Designing a minibinder for a MarR family regulator

A surface crowded with lysines and arginines is an awkward thing to bind. Charged groups are comfortable in water, so a binder that covers them must offer something in return. The target here, a MarR family transcriptional regulator from an Altiarchaeales archaeon, mixes such groups with aromatic, aliphatic and polar side chains. Every structure and outcome below is computed, and none has been tested experimentally.

Target sequence: MKSKVERMGVDIKISREPPKNMDELLTRIFWKDPKLAPIAKEFLNHVKGWWRSESPYKVEEWDSYCIRKGLTQSRYHNMLKRLRRAGMIEKVYNKNLRKHELHLTDRFSESLAKMARIWDDYCRS

Starting binder, 93 residues: MTQAEEILELYIEVRKTGDREKAKELAKKFREYYKDNGMEYNPELEKEKEVIINDDSDEEEYLEFLEDVSWILEHEFSKEIPGFSEILHELEQ

Structure prediction before any mutation:
């Protein structure tokens, strides 16, 4: 029996100074291709806005999104892959619509909080 | 049978069997799909973003490959195959 294993990769540039805002955070997440950082911010805002509208962003809308924003398909998929692996977005099945939606997720912040706790515990042991 | 249906059928087989040779065939089918559909490829920027599986891939890399395939399949083919999201959801439970 094969179990579904969710892998969360956080590949960011760590420095002594923490990021001060969302722009700096995304720049550190997209450090290999910094031009994707503002693109990703706009996409995350889009997903967040639709989540509140009772019509969450559906996976099938991706091509119209790319046309509206002037994104190549490759750039869109590269952005999604990095956001997914960072634990910032997830694919959620809507049983009533029988379609997948994209939602924001707190897995990124939960992972960082757990890592911070592990280090703190080690320092006190 | 359409290219999308061929790729889905192979993905289903890979998910059911875990066959690494079929997984490599699946990765090849995606590269052919990208080429046939004019998707931009920049090897300097895109190496890590391709759907890749090798003979020496470990279990973690294999599971990442399956997830990459799942997301790409849904984004690329959901409009071509009726009930595609439901098929993937049921397969991946």
């Amino acid at each position: 029996m094969k179990s579904k294993v969710e892998r969360m990769g956080v590949d960011i540039k760590i420095s002594r100074e923490p990021p001060k805002n969302m722009d700096e955070l995304l720049t550190r997440i997209f450090w290999k291709d910094p031009k994707l950082a503002p693109i990703a911010k706009e996409f995350l805002n889009h997903v967040k806005g639709w989540w509140r509208s009772e019509s969450p962003y559906k996976v099938e809308e991706w091509d119209s999104y790319c046309i509206r924003k002037g994104l190549t398909q490759s750039r869109y998929h590269n952005m999604l892959k990095r956001l997914r692996r960072a634990g910032m977005i997830e694919k959620v099945y809507n049983k009533n619509l029988r379609k997948h939606e994209l939602h924001l997720t707190d897995r990124f912040s939960e992972s960082l909080a757990k890592m911070a706790r592990i280090w703190d515990d080690y320092c006190r042991s | 049978m359409t290219q999308a249906e061929e790729i889905l059928e192979l993905y289903i087989e890979v998910r059911k069997t875990g066959d690494r040779e079929k997984a490599k065939e699946l990765a090849k089918k995606f590269r052919e799909y990208y080429k046939d559909n004019g998707m931009e490829y920049n090897p300097e920027l895109e190496k890590e973003k391709e759907v890749i599986i090798n003979d020496d891939s470990d279990e973690e890399e294999y599971l990442e490959f399956l997830e990459d395939v799942s997301w790409i399949l849904e984004h690329e083919f959901s409009k071509e195959i009726p009930g595609f999201s439901e098929i993937l959801h049921e397969l991946e439970q």

The binder's fourth helix spans the site, setting Trp71 against the target's Leu80, Arg84, Lys91 and Leu102. Beside it, the binder's Glu67 and Asp68 form salt bridges with the target's Arg84. Each step mutates the running best, initially this design, and is compared with it.

Step 1. Glycine 18 goes to valine, leucine 63 to tryptophan and histidine 75 to asparagine. Gly18 has no steady target contact, Leu63 touches the target's Val5, and His75 nestles among its Val59, Trp62, Tyr76, His77 and Leu80. The variant comes out behind in the prediction. Asn75 stays with Trp62 and hydrogen bonds to His77 but loses the rest, while Trp63 and Val18 make no lasting contact. Lost packing is a plausible cause, though no single mutation can be blamed.

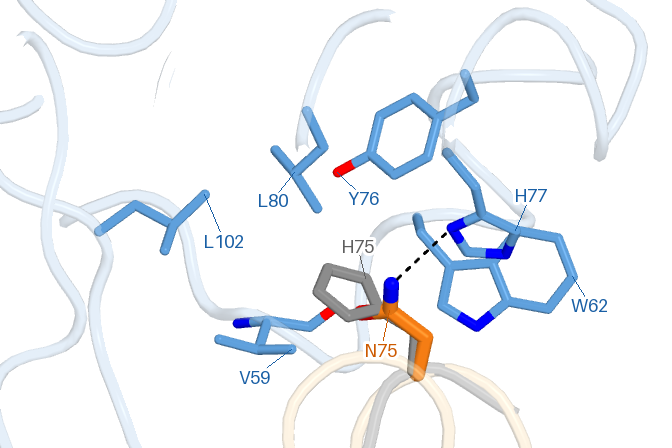
Histidine 75 to asparagine, with the old side chain in gray, the new one in orange and target residues, including Val59, Trp62, His77 and Leu80, in blue. In every panel, a dashed line is a polar contact in that particular model; only those that persist from model to model count as bonds in the text.

Step 2. Glutamate 76, which grazes the target's Trp62, Gln73 and His77 from helix 4, becomes tyrosine. The prediction hardly moves. Tyr76 rests against Trp62 and hydrogen bonds to Gln73 and His77, but the binder shifts and its Trp71 and His75 give up some packing. Gains and losses may cancel.

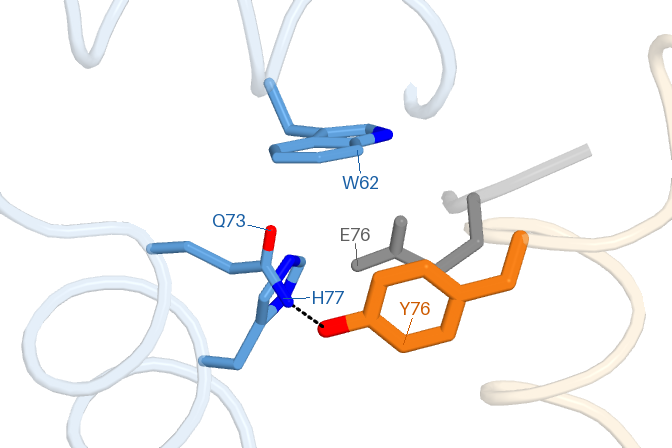
Glutamate 76 to tyrosine, beside the target's Trp62, Gln73 and His77.

Step 3. Methionine 39 to leucine alters a loop residue that brushes the target's Gln73, Ser74 and His77. The model finds binding about as likely as before. Leu39 holds no steady contact, suggesting that methionine's light touch adds little in this design.

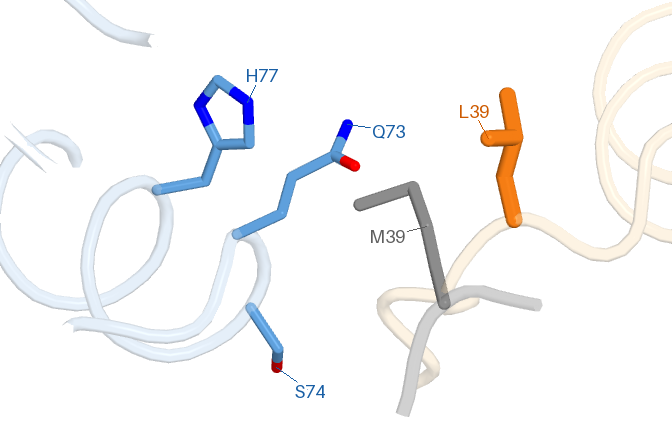
Methionine 39 to leucine, near the target's Gln73, Ser74 and His77.

Step 4. In helix 5, glutamate 92 becomes arginine. The glutamate only skims the target's Lys4 and Lys91. By the model, this variant is far less likely to bind, and it cannot be placed on the target with confidence. Bringing a positive charge near those lysines may be the trouble, but there is no reliable structure to check.

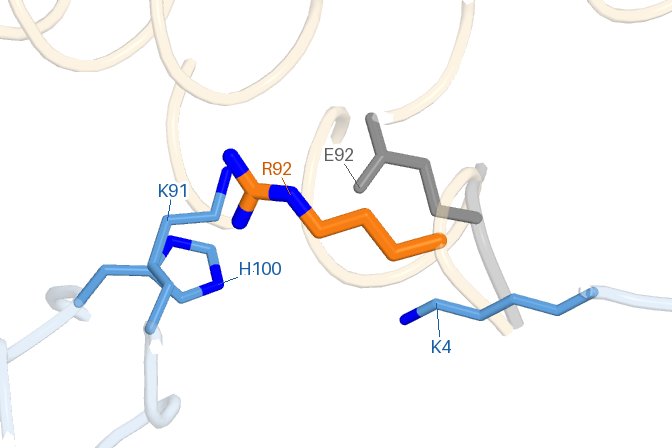
Glutamate 92 to arginine, laid onto the earlier design's pose, with the target's Lys4, Lys91 and His100.

Step 5. Glutamate 48 goes to glutamine, glutamate 76 to alanine and serine 78 to lysine. Glu48, in helix 3, makes a backbone hydrogen bond to the target's Lys81, while Glu76 lies loosely by its Trp62, Gln73 and His77, and Ser78 by its Glu60. Together they come out behind in the prediction. In a shifted pose, Gln48 hydrogen bonds to Lys81, Ala76 stays marginal and Lys78 leans on Glu60. Removing acids and adding a base may suit this positive site poorly, although the effects cannot be separated.

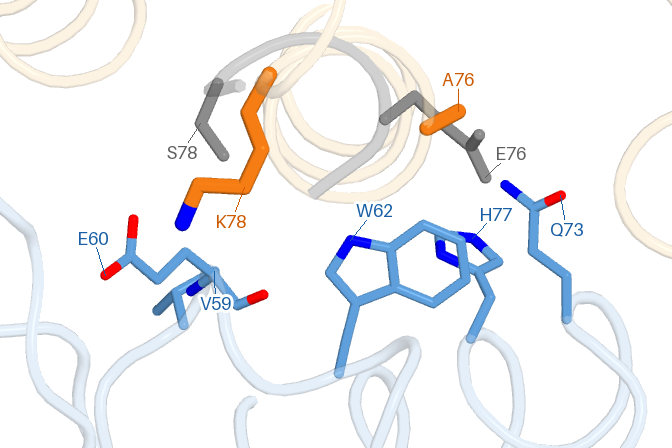
Serine 78 to lysine and glutamate 76 to alanine, with the target's Glu60, Trp62, Gln73 and His77.

Step 6. Arginine 15, a helix 1 residue with no lasting target contact, becomes glutamate. The prediction puts the variant far behind and yields no trustworthy pose. Interface contacts do not explain this; perhaps the arginine supports the binder's own fold.

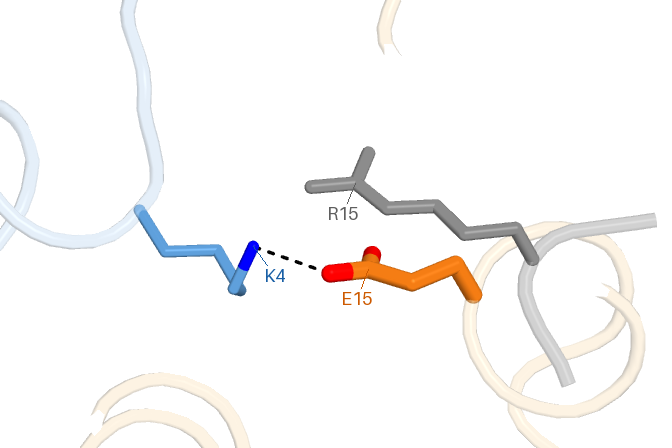
Arginine 15 to glutamate, with the target's Lys4.

Step 7. Glutamate 50 to aspartate shortens a helix 3 side chain that just reaches the target's Lys81. The two designs are level in the prediction. Asp50 keeps the charge and the glancing contact, so length seems unimportant here.

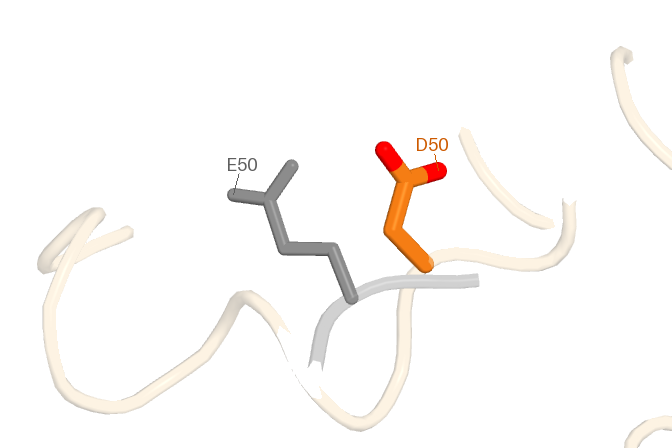
Glutamate 50 to aspartate, with no target residue close enough to draw.

Step 8. Glutamate 76, still at the fringe of the target's Trp62, Gln73 and His77, becomes isoleucine. This comes out far ahead in the prediction and becomes the running best. Ile76 itself makes no steady contact, but the binder resettles: its Lys79 packs against the target's Asp63 and its Glu86 against the target's Arg98, while its Trp71 and His75 lose some contacts. Shedding the charge seems insufficient, since tyrosine did that to no predicted benefit. Isoleucine's compact, branched shape may allow better seating, though the contacts leave the size of the gain unexplained.

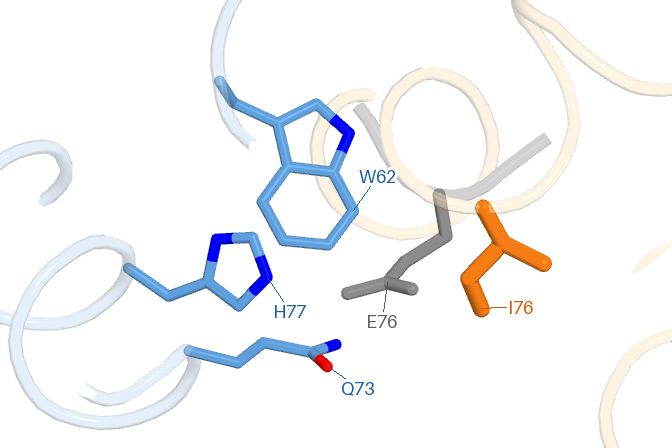
Glutamate 76 to isoleucine, beside the target's Trp62, Gln73 and His77.

Step 9. Lysine 49 to leucine changes a helix 3 residue that grazes the target's Lys81. The result is more likely to bind, by the model, and takes over as the running best. Leu49 has no lasting contact, but the pose moves again, giving up the packing gained in step 8. The binder's Glu48 now forms a salt bridge with Lys81, and its Glu40 and Asn42 hydrogen bond to the target's Ser74 and Asn78, respectively. Removing a positive charge probably lets this region approach Lys81 more comfortably.

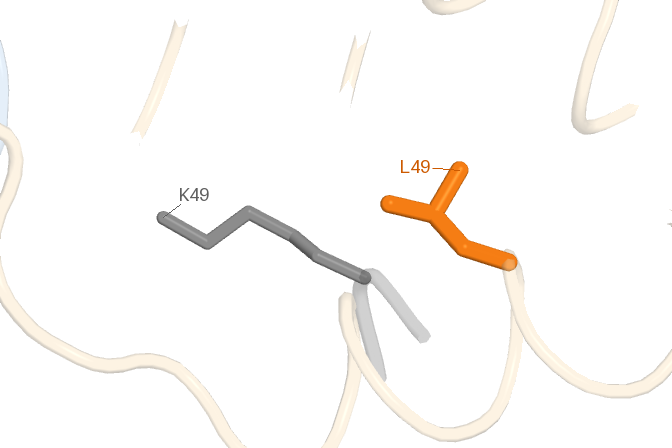
Lysine 49 to leucine, with the old binder laid onto the new pose and no target residue near enough to show.

Step 10. Glutamate 40 goes to arginine, glutamate 48 to aspartate and isoleucine 72 to phenylalanine. Glu40 makes a backbone hydrogen bond to the target's Ser74, Glu48 pairs with its Lys81 and Arg85, and Ile72 lies against its His77. In the prediction, the combination falls behind. Asp48 preserves the salt bridges, whereas Arg40 and Phe72 lose their hold on the target. That makes the latter two the likelier culprits, though neither is tested alone.

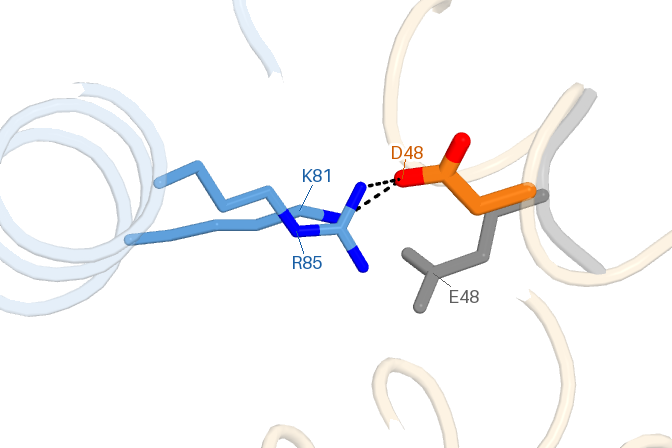
Glutamate 48 to aspartate, with the target's Lys81 and Arg85.

Step 11. Glutamate 48 to arginine replaces the acid that bridges to the target's Lys81 and Arg85. By the model, binding becomes less likely. Arg48 sits close to those same positive groups, and the binder's Asp68 stops packing against Lys81. Attraction has presumably turned into repulsion.

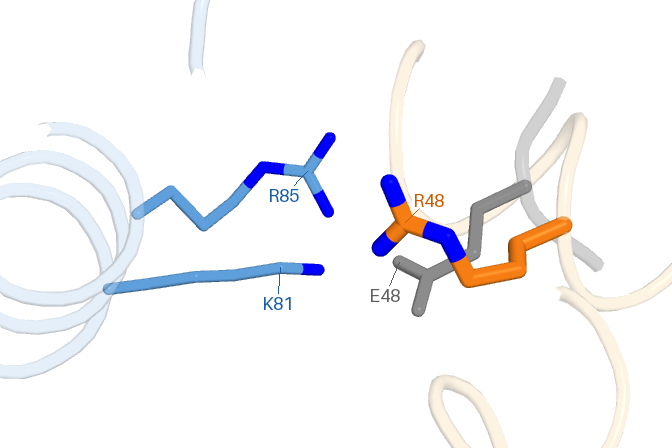
Glutamate 48 to arginine, facing the target's Lys81 and Arg85.

Step 12. Glutamate 32, in helix 2 and without a steady target contact, becomes lysine. The prediction is essentially unchanged. Lys32 also stays clear, and although a little packing is lost elsewhere, this position seems to tolerate either charge.

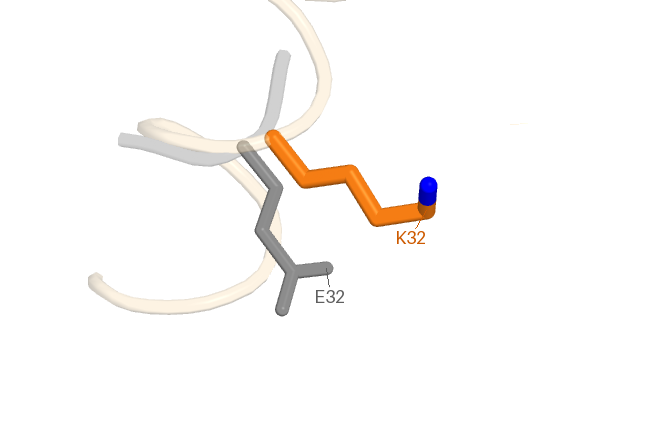
Glutamate 32 to lysine, with no target residue in drawing range.

Step 13. Glutamate 40 goes to aspartate, phenylalanine 65 to tyrosine and leucine 73 to isoleucine. Only Glu40 has a steady contact, its backbone hydrogen bond to the target's Ser74. The trio comes out ahead in the prediction, and all three mutations enter the running best. Asp40 tucks against the target's Thr72 and Ser74, hydrogen bonding to Ser74 and to the backbone of Gln73 and Ser74. Tyr65 only brushes the target's Arg85, Ile73 stays clear, and the binder's Glu44 gains a salt bridge to the target's Lys81. Aspartate is well suited to capping exposed backbone at the start of a helix, which could explain the gain, but its share is not isolated.

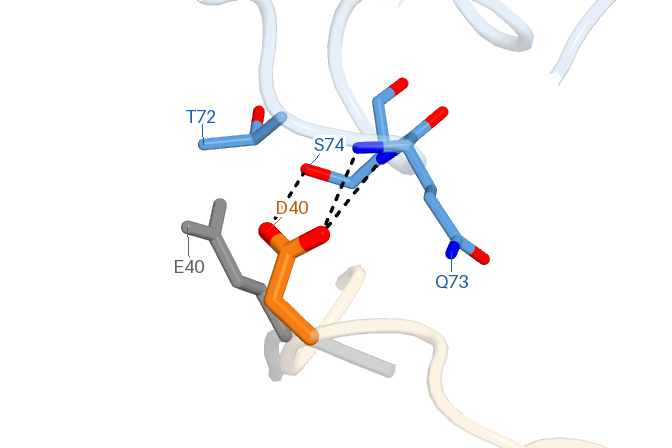
Glutamate 40 to aspartate, with the old binder laid onto the new pose, beside the target's Thr72, Gln73 and Ser74.

Step 14. Glycine 38, a loop residue just within reach of the target's Gln73, becomes tyrosine. The model calls it roughly a tie. The ring settles against the target's Trp62 and Gln73, but the binder's Met39 and Asp40 lose packing, so the loop appears to trade one set of contacts for another.

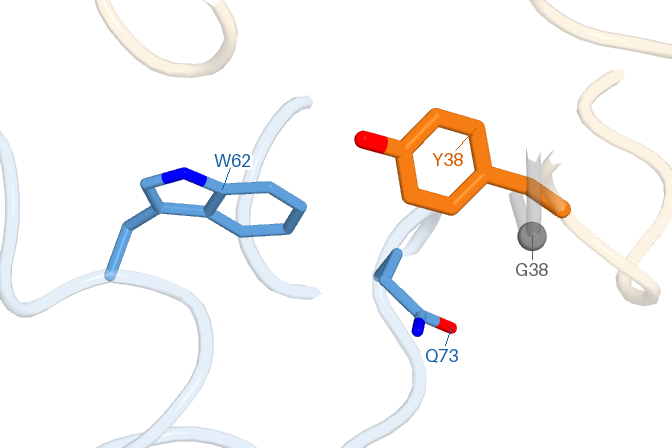
Glycine 38 to tyrosine, near the target's Trp62 and Gln73.

Step 15. Valine 14 to glutamine changes a helix 1 position that holds no contact with the target. Predicted binding stays about the same. Gln14 makes no steady contact either, which probably explains the indifference.

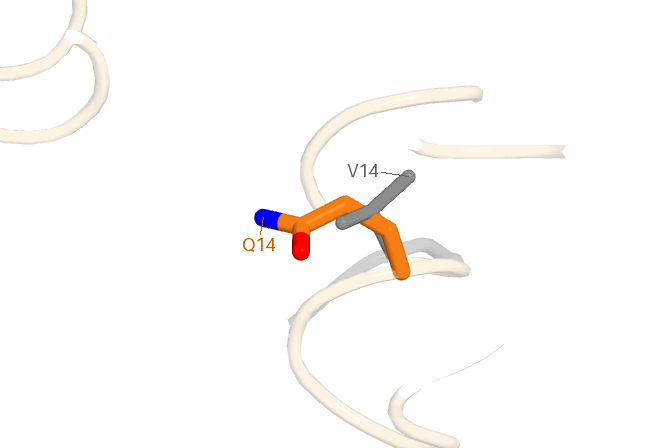
Valine 14 to glutamine, with no target residue close enough to appear.

Step 16. Tyrosine 62, in the binder's helix 4 but not steadily touching the target, becomes phenylalanine. Neither design pulls ahead in the prediction. Phe62 likewise stays off the target, and the hydroxyl appears dispensable.

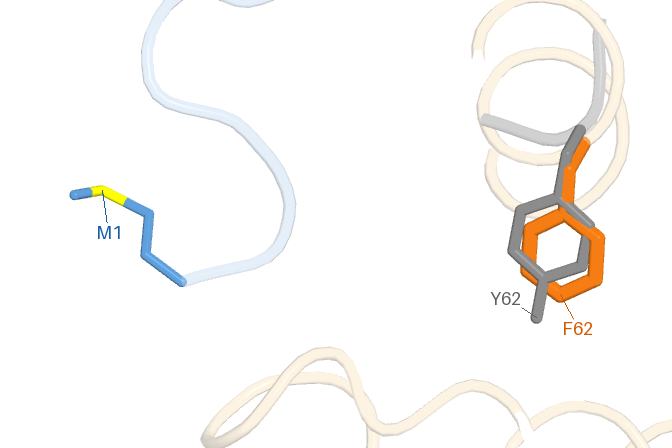
Tyrosine 62 to phenylalanine, with the target's Met1.

Step 17. Asparagine 42 becomes isoleucine. From its loop, the asparagine rests on the target's Ser74 and hydrogen bonds to its Asn78. The variant is far less likely to bind, by the model. Ile42 still touches Ser74, but its hydrocarbon side chain cannot replace the hydrogen bond, and the binder's Met39 and Asp40 lose packing too. The asparagine seems to hold the whole loop in place.

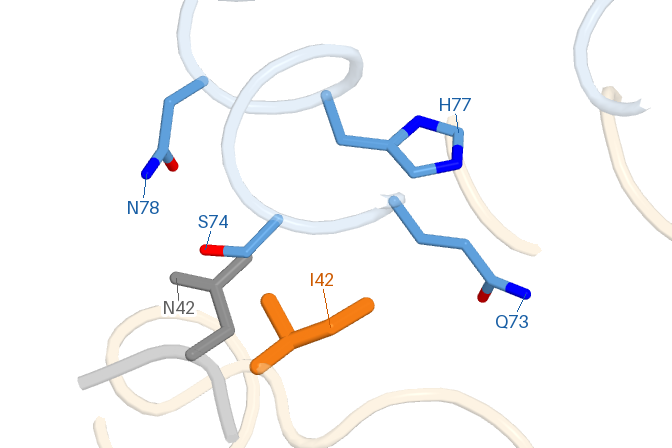
Asparagine 42 to isoleucine, with the target's Gln73, Ser74, His77 and Asn78.

Step 18. Glutamate 44 goes to aspartate in helix 3. Glu44 lies against the target's Asn78 and forms salt bridges with its Lys81 and Arg82, but also approaches its negatively charged Asp33. The prediction barely changes. Asp44 only grazes Asn78 and Lys81, so either the bridges contribute little or relief from Asp33 offsets their loss.

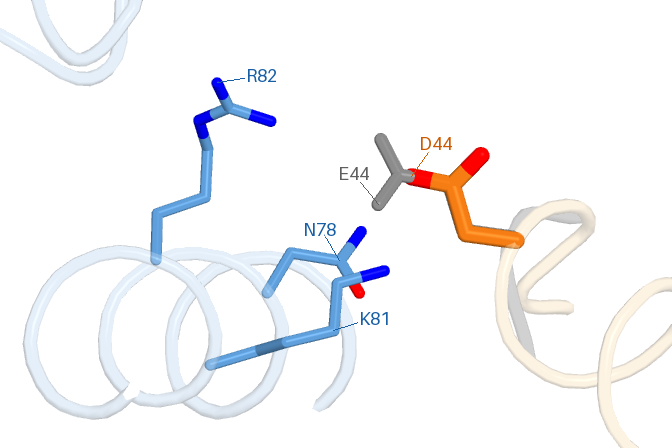
Glutamate 44 to aspartate, with the target's Asn78, Lys81 and Arg82.

Step 19. Aspartate 19 goes to glutamate, arginine 20 to asparagine and tyrosine 65 to valine. The first two have no steady target contact, and Tyr65 skims the target's Arg85. The variant draws level in the prediction. Glu19 and Asn20 remain clear and Val65 keeps the faint contact, hinting that the aromatic ring is not essential.

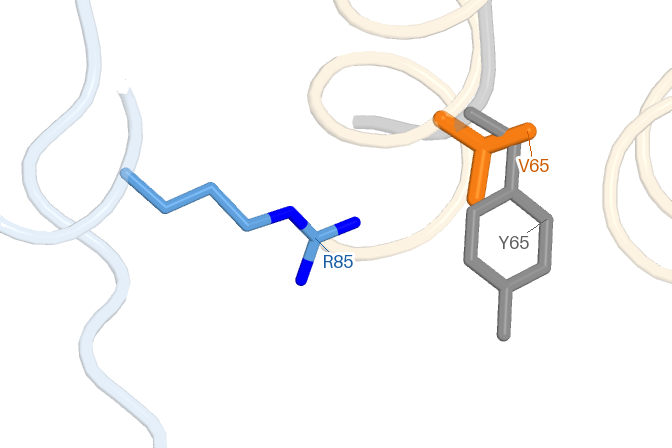
Tyrosine 65 to valine, near the target's Arg85.

The best design overall is the one from step 13. It carries Asp40, Leu49, Tyr65, Ile73 and Ile76, comes out far ahead of the start in the prediction, and has a confidently modeled interface.

Final binder: MTQAEEILELYIEVRKTGDREKAKELAKKFREYYKDNGMDYNPELEKELEVIINDDSDEEEYLEYLEDVSWIIEHIFSKEIPGFSEILHELEQ

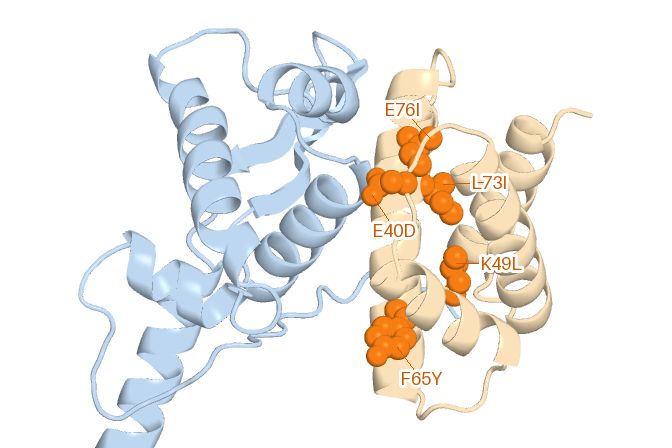
The final complex, with the target in pale blue, the binder in pale orange and side chains that differ from the start as orange spheres.

What does this target want? The predictions favor a helix with a ring-rich center. The binder's Trp71, never mutated, covers the target's Leu80, Arg84, Ile89, Lys91 and Leu102, and its His75 fits among the target's Val59, Trp62, His77 and Leu80. Isoleucines sit alongside at binder positions 72 and 76, meeting the target's His77 and Trp62 in the final model.

Around that center, the predictions favor acids facing the target's bases. The binder's Glu48 pairs with the target's Lys81 and Arg85, and its untested Glu64, Glu67, Asp68 and Glu74 between them engage the target's Arg84, Arg85 and Lys91. Glu92 of the binder, which ends up hydrogen bonded to the target's His100, is worth keeping. In the binder's loop, short polar side chains are favored: Asn42 for the target's Asn78 and, less certainly, Asp40 for the backbone around its Ser74.

The model disfavors positive charge at binder positions 48, 49 and 92, isoleucine at 42, and glutamate in place of Arg15, even though that residue makes no steady contact. Nor does it reward bulk alone: tyrosines at 38 and 76 make new contacts at the expense of old ones, with no predicted gain.